Client: The target is an archaeal MOSC domain-containing protein: MKDMQGSIVGLFASPTGGVPKRFVEHLQVTFNGCIGDRQNDRKHHGGPSRAVCLLTSDVLEELRAEGHPIEGGTTGENMLIAGIPRTLLDVGAVIKTKDVTLRITSDAPPCKTIKASFVDGRFKSLSHKREAQTTRWYAEVLKEGTLHTNEAIHIEPIN

The starting antibody Fv is: VH: QVQLQQPGAELVKPGTSMKLSCKASGYFFLLYAMHWVKQRPGQGLEWIGMIILTSGKTKYNENFKSKATLTVDKSSSTAYMQFSSLTSEDSAVYYCVRFPSIVFGGPDLHAYWGQGTTLTVSS VL: DIVLTQSPASLAVSLGQRATISCRASESLEQNGRNSLHWYQQKPGQPPKLLIFRASNRQSGIPVRFSGSGSRTDFTLTINPVEADDVATYYCHQDFRYTSTFGSGTKLEIK

Modelled complex:
């Protein structure tokens, strides 16, 4: 119950595409993606089913403890969230803010565009296939709106 | 308002074990890792280790792996450091610390330190 | 682990003069043009206080007479002019990768 509420630690966009994505105070999300963010690989990173990329802060901290010099935004995520155990995030999980509703559609497999943020370029350390739940997530937008840094989020339980 | 509450002082005998507490308030406890730092009188700061509060995973300074065990009680928002078999070398101030979040291109938050627990190990 | 070598161990400076403290890292702390090296001030009986983050960025509320510089492996904290309130011990700190570590400290005193 208490584990279902968290907050947005950071929001990120890159108008020219690629990584790192830079911090923004707010991020407008549409059914087709984040305004001000260019997705360079539209085959694997874009479209309505992949409108928002999410990461949890506990995954970030674990990879840093393994020696990777990653920061929020350097793995290509749009949204860094905290206060939620990573085990509550899986395909079908619904994330709500005041104005926005997201649903997780898939894990976001790592690709070499993020490798500069990892020791010896070992970017596959951020992989659901290698270690379950140590991954970014793609989400579709169910309700459009604007996300705000430090805003509360709520995860609906998966039945 | 972020606070990390630690007991002010503890006096213990050599050879005992002990658990120091760090109670967090004013933020989402699971949001950040908790770090621990040792400082002997008149000496510098030594990082002991950290615990990731959602998973319980830890990382230790090599010099402290056999001395300290870090744990967390999520329900009470309290982190703990347990000592194995205390010696006079363990007499020091011990801090719990929440270091700033790391966000590319964004503002850094303040580091938050507990006031420290002064541990005295004496016969 | 990344070792931080801080010098000098102690420093006595006249009021109004410049104090310079150095910190050398055993490997580069730079990623994406940013350096994960921070400076703390500690007064007796108090926990450390953050002064400078990421080598050169002054924390909110810190006087402009504190400044940081350097990159990769060589970093400097400058206090200019030194005031009586600056009597303290100063530590460099890194949180780049592997483990978090501190320099050995520099004790600043007034002549």
């Amino acid at each position: 119950m208490k584990d279902m509420q968290g907050s947005i630690v950071g929001l990120f966009a890159s108008p020219t595409g690629g990584v790192p994505k830079r911090f923004v105070e707010h991020l407008q999300v549409t059914f087709n993606g984040c305004i001000g963010d260019r997705q360079n690989d539209r085959k694997h990173h874009g479209g309505p089913s992949r409108a928002v990329c999410l990461l949890t802060s506990d995954v970030l901290e674990e990879l840093r403890a393994e020696g990777h010099p990653i920061e929020g935004g350097t793995t290509g995520e749009n949204m860094l969230i905290a206060g939620i155990p990573r085990t509550l995030l899986d395909v079908g999980a619904v994330i709500k803010t005041k104005d926005v509703t997201l649903r997780i559609t898939s894990d976001a497999p790592p690709c070499k565009t993020i490798k500069a943020s990892f020791v010896d370029g070992r970017f596959k350390s951020l992989s659901h296939k290698r270690e379950a739940q140590t991954t970014r997530w793609y989400a579709e937008v169910l309700k459009e709106g604007t996300l705000h840094t430090n805003e509360a989020i709520h995860i609906e339980p998966i039945n | 308002q972020v606070q990390l509450q630690q007991p002010g002082a503890e006096l213990v005998k050599p050879g005992t074990s002990m658990k120091l507490s760090c109670k967090a308030s004013g933020y989402f406890f699971l949001l950040y890792a908790m770090h621990w730092v040792k400082q002997r009188p008149g000496q510098g700061l030594e990082w002991i280790g950290m615990i990731i509060l959602t998973s319980g995973k830890t990382k230790y300074n090599e010099n402290f792996k056999s001395k300290a065990t870090l744990t967390v009680d999520k329900s009470s928002s309290t982190a703990y450091m347990q000592f194995s078999s205390l010696t006079s070398e363990d007499s020091a101030v011990y801090y719990c610390v929440r270091f700033p979040s790391i966000v590319f291109g964004g503002p850094d938050l303040h580091a938050y330190w507990g006031q420290g627990t002064t541990l005295t190990v004496s016969s | 682990d990344i070792v931080l070598t801080q010098s000098p161990a102690s420093l006595a400076v006249s009021l109004g003069q410049r104090a310079t403290i150095s910190c050398r890292a055993s490997e580069s702390l730079e990623q994406n043009g940013r350096n994960s090296l921070h400076w703390y001030q500690q007064k007796p009986g108090q926990p450390p206080k953050l002064l400078i983050f990421r080598a050169s960025n002054r924390q909110s509320g810190i006087p402009v007479r504190f400044s940081g510089s350097g990159s990769r492996t060589d970093f400097t904290l400058t206090i200019n002019p030194v005031e009586a309130d600056d009597v303290a011990t100063y530590y460099c700190h890194q949180d780049f990768r592997y483990t978090s570590t501190f320099g050995s400290g520099t004790k600043l005193e007034i002549k």

How does it sit?

Consultant: Every structure and outcome here is computed, not measured. Antibody residues are marked HC or LC and numbered sequentially along each chain; unmarked residues are the target's.

In CDR-H3, HC V103 lies against F12 and F23, while HC I102 and HC F104 hydrogen-bond to G72, backbone to backbone. HC I52 rests on the acidic helix bearing D58, E61 and E62. LC Q31 and LC F96 meet P69, and LC R34 forms a salt bridge with E71. This is our first template, the best design so far, against which a candidate is judged.

Client: What do HC I52L and HC K59P do?

Consultant: The candidate ranks far worse. HC I52 touches the acidic helix and HC K59 touches A65, but the edited antibody cannot be placed reliably. Proline may distort the backbone, though either edit could be responsible.

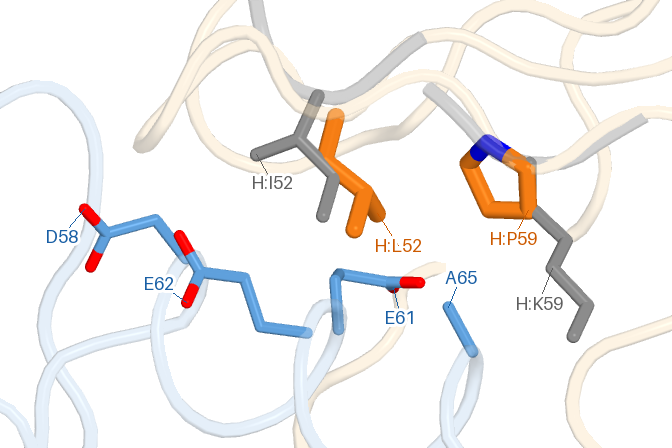
HC I52L and HC K59P are overlaid on the template's pose near D58, E61, E62 and A65, with old side chains gray, new ones orange and target residues blue. Only one of the repeated predictions is pictured each time, with dashes for its possible hydrogen bonds; the text follows the consensus of the predictions, so the two can differ.

Client: And LC R97S?

Consultant: Predicted binding is much weaker, and no dependable pose emerges. The arginine's contact with G67 hardly explains so large an effect.

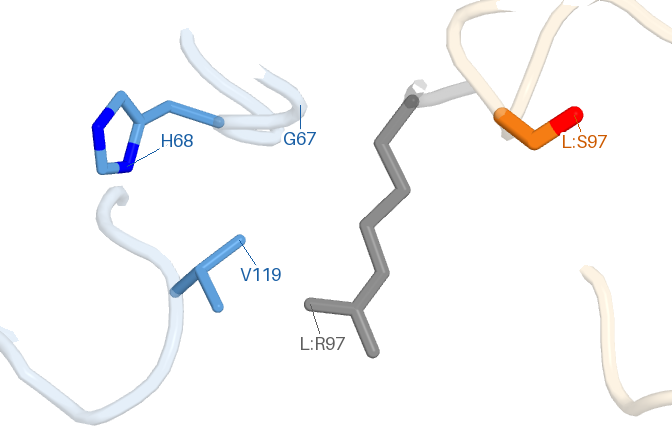
LC R97S is shown with G67, H68 and V119.

Client: How about LC Q31F with LC Y98K?

Consultant: This ranks better and becomes the template. LC F31 gives up a hydrogen bond to the A116 backbone but spreads across P69, A116, S117 and F118, a surface that may suit a broad ring. LC K98 touches E66 where tyrosine touches G67. The two contributions cannot be separated.

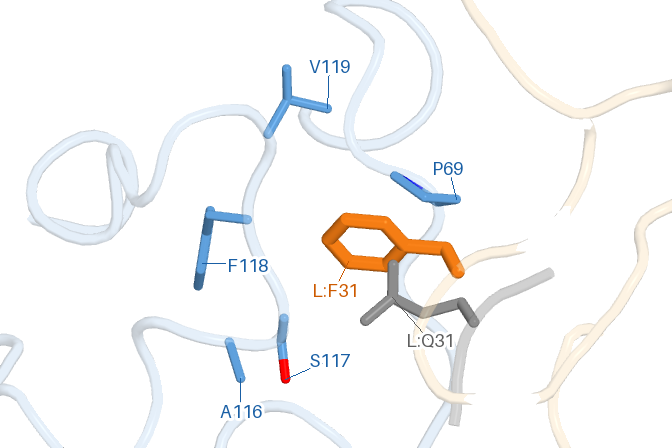
LC Q31F appears beside P69, A116, S117 and F118.

Client: What about HC I52H, HC V103M and HC G106F?

Consultant: The modelled interaction gets much weaker. HC M103 keeps valine's partners and HC F106 settles against F23, but HC H52 loses D58 and E62, retaining only E61, and the pose shifts. The added bulk may be hard to accommodate.

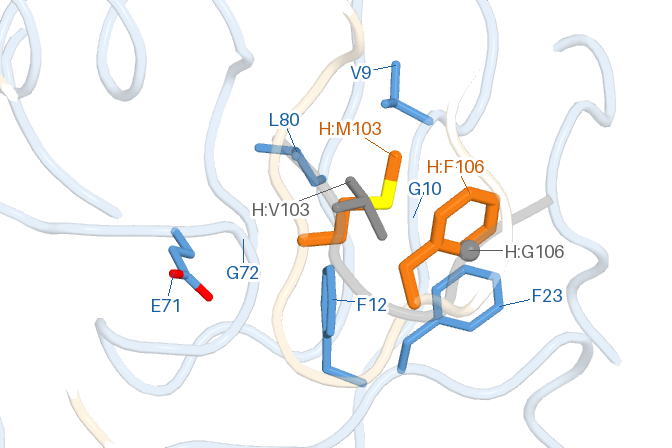
HC V103M and HC G106F are drawn with V9, G10, F12 and F23.

Client: And HC F28L with LC K98Y?

Consultant: That candidate ranks worse. The smaller HC L28 keeps S7 but no longer reaches G6 or G83, while LC Y98 trades E66 for G67. Either change could account for the decline.

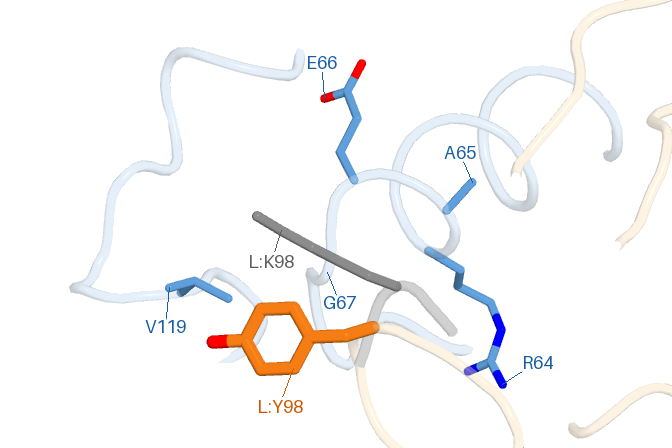
LC K98Y is shown near R64, A65, E66 and G67.

Client: What does LC F96M do alone?

Consultant: It is predicted to be harmful. The phenylalanine rests on P69, whereas methionine only grazes G67, H68 and P69. Aromatic rings often stack well against proline, and a flexible chain probably cannot replace that flat face.

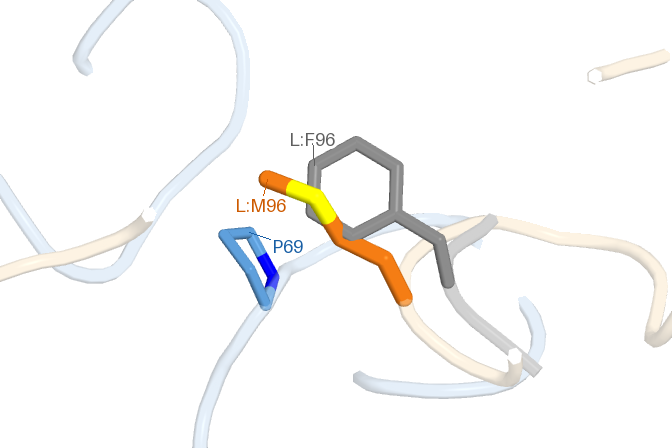
LC F96M appears next to P69.

Client: How do HC P107Q and LC R97N fare?

Consultant: They rank far worse. HC Q107 exchanges proline's packing against F23 and T149 for a hydrogen bond to N150, and LC N97 touches G67 instead of V119. Loosening CDR-H3 and losing the arginine are both plausible costs.

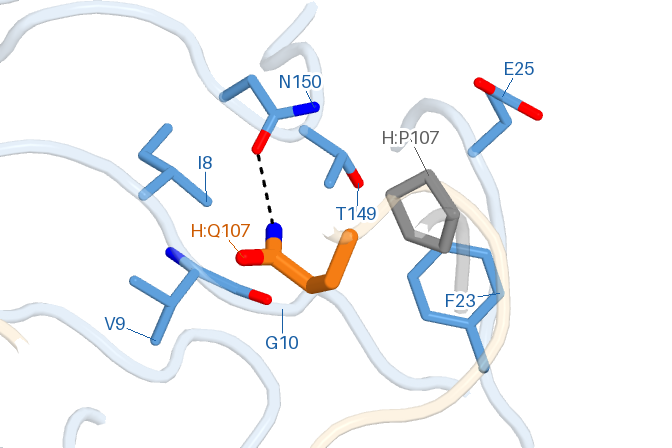
HC P107Q is drawn with F23, T149 and N150.

Client: And HC I102Q with LC R97K?

Consultant: Predicted binding is far weaker. HC Q102 keeps the backbone bond to G72 but leaves L60, E61 and R64 for E71. LC K97 loses V119 and merely brushes R64 and G67, so keeping a positive charge there is not enough for this pair.

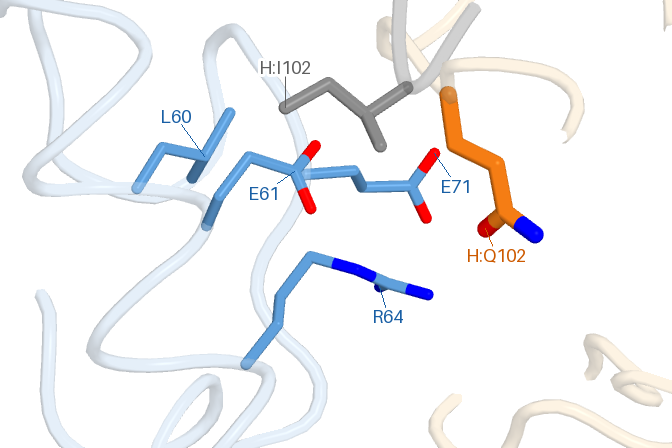
HC I102Q is shown among L60, E61, R64 and E71.

Client: What happens with HC L30P and LC F31R?

Consultant: Together they are predicted to be very harmful. HC P30 loses most of leucine's contact with G83. LC R31 keeps P69 and bonds to the A116 backbone, like the original glutamine, but gives up S117 and F118. Reduced packing at either site may be the cause.

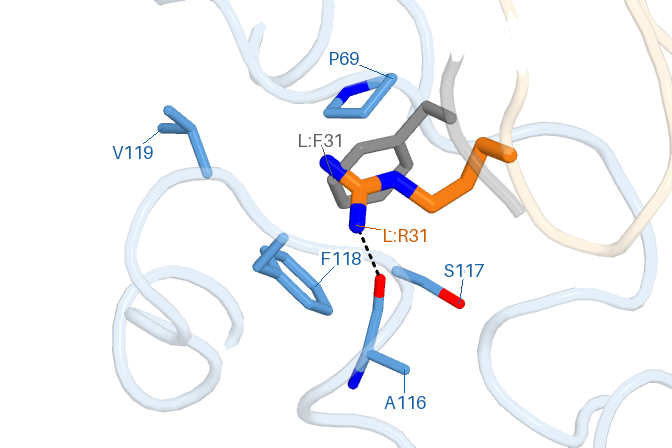
LC F31R appears with P69, A116, S117 and F118.

Client: What about LC R34T with LC R54H?

Consultant: This ranks far worse. Both arginines form salt bridges with E71 in the template, and without them the antibody has no convincing placement. That suggests E71 needs a positive partner.

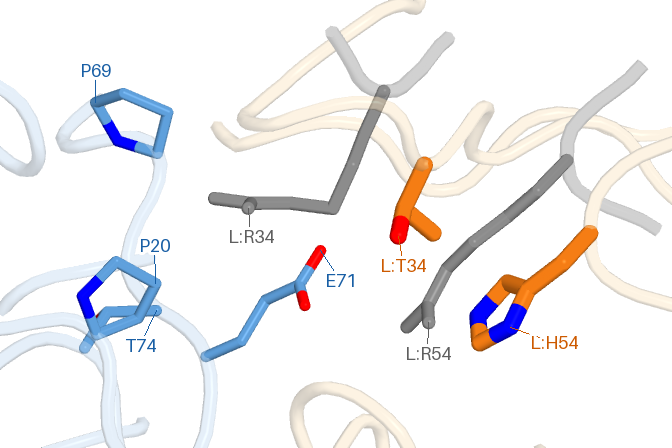
LC R34T and LC R54H are drawn near P20, P69, E71 and T74.

Client: And LC N32Y?

Consultant: The modelled interaction gets stronger, and the edit joins the template. Asparagine bonds to the A116 backbone; tyrosine instead lies against P20, T74 and S117 and hydrogen-bonds to S117. A ring with a polar tip seems to suit this partly polar patch.

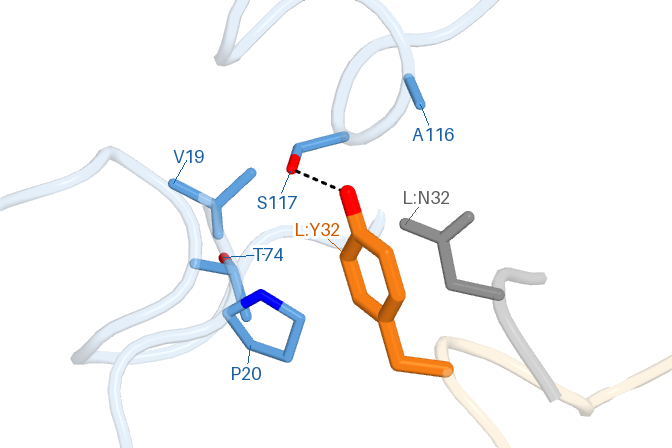
LC N32Y is shown with P20, T74, A116 and S117.

Client: How do HC I102K and LC R34Q fare?

Consultant: They rank better, and both are carried forward. HC K102 loses L60 and E61, keeps R64 and the G72 backbone bond, and reaches E71. Attraction to E71 may offset the nearby positive charge of R64. LC R34 has no stable contact in this template, so probably little is lost with glutamine, which just skims R22. Neither edit is tested alone.

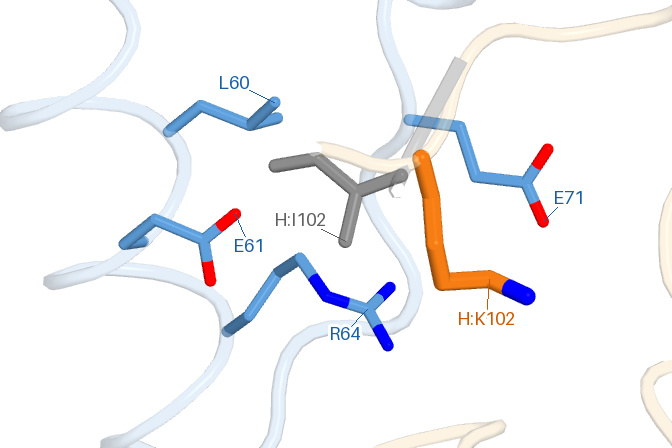
HC I102K appears among L60, E61, R64 and E71.

Client: What about HC F28S with LC F96W?

Consultant: The pair is predicted to be harmless but brings no clear gain, so the template stays. HC S28 lets go of Q5 and G83. LC W96 lacks the backbone hydrogen bond to R64 but still offers P69 an aromatic face.

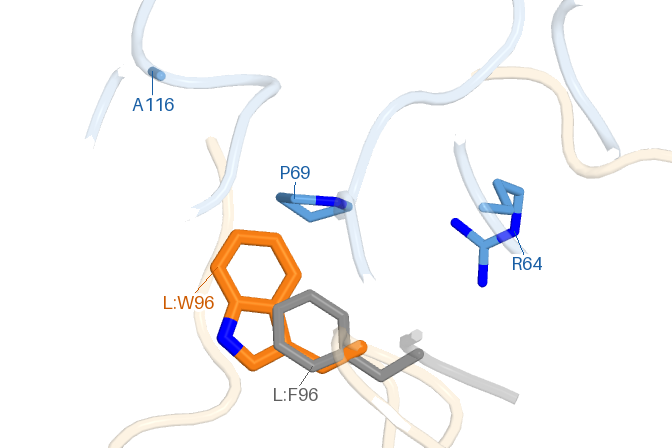
LC F96W is drawn with R64, P69 and A116.

Client: And HC L31V, HC S101P and LC K98Y?

Consultant: Predicted binding is stronger, making this the template. HC V31 keeps A82 and drops S7. HC P101 sits against V9, whereas serine only grazes S57, E61 and L80; proline may also stiffen the loop. LC Y98 keeps G67 but loses a backbone bond to R64. That reversion also occurs in a candidate that ranks worse, so its own effect is unclear.

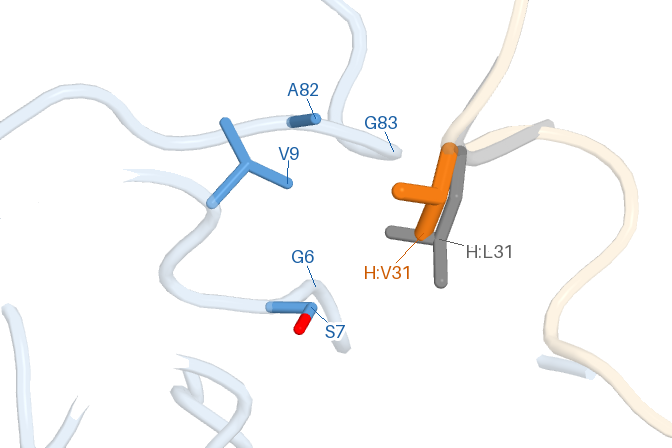
HC L31V is shown near S7, V9, A82 and G83.

Client: Which design is best overall?

Consultant: That last candidate, which ranks far better than the start and has a confidently predicted interface. It carries HC L31V, HC S101P, HC I102K, LC Q31F, LC N32Y and LC R34Q: VH: QVQLQQPGAELVKPGTSMKLSCKASGYFFLVYAMHWVKQRPGQGLEWIGMIILTSGKTKYNENFKSKATLTVDKSSSTAYMQFSSLTSEDSAVYYCVRFPPKVFGGPDLHAYWGQGTTLTVSS VL: DIVLTQSPASLAVSLGQRATISCRASESLEFYGQNSLHWYQQKPGQPPKLLIFRASNRQSGIPVRFSGSGSRTDFTLTINPVEADDVATYYCHQDFRYTSTFGSGTKLEIK

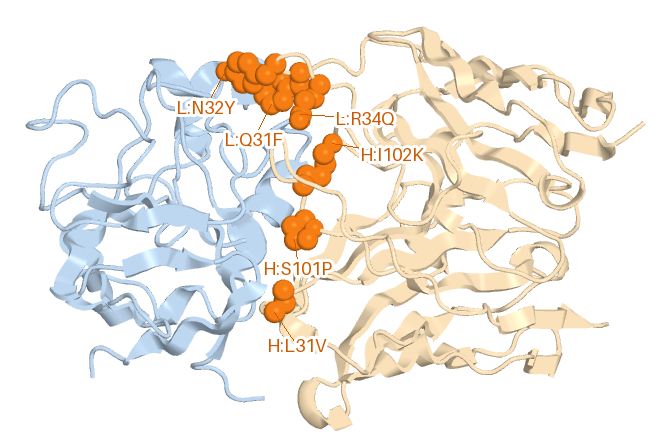
The final complex shows the target in pale blue and the binder in pale orange, with side chains that differ from the start as orange spheres.

Client: So what does this target want from a binder?

Consultant: The predictions favor aromatic side chains at LC 31, LC 32 and LC 96, covering P69, P20, T74 and the A116 region. Single edits support the latter two positions. They also favor a positive partner for E71, finally supplied by a salt bridge from HC K102.

The rest of CDR-H3 offers nonpolar contacts: HC P101 on V9, HC V103 on F12, HC P107 on F23, and HC F104 on P20, R22 and T74, with backbone bonds to F23 and G72. HC I52 and HC K57 hold the acidic helix.

Avoid methionine at LC 96 and leaving E71 unpaired. Be wary of replacing HC I52 or LC R97: every candidate that does so ranks far worse, although only LC R97S is tested alone.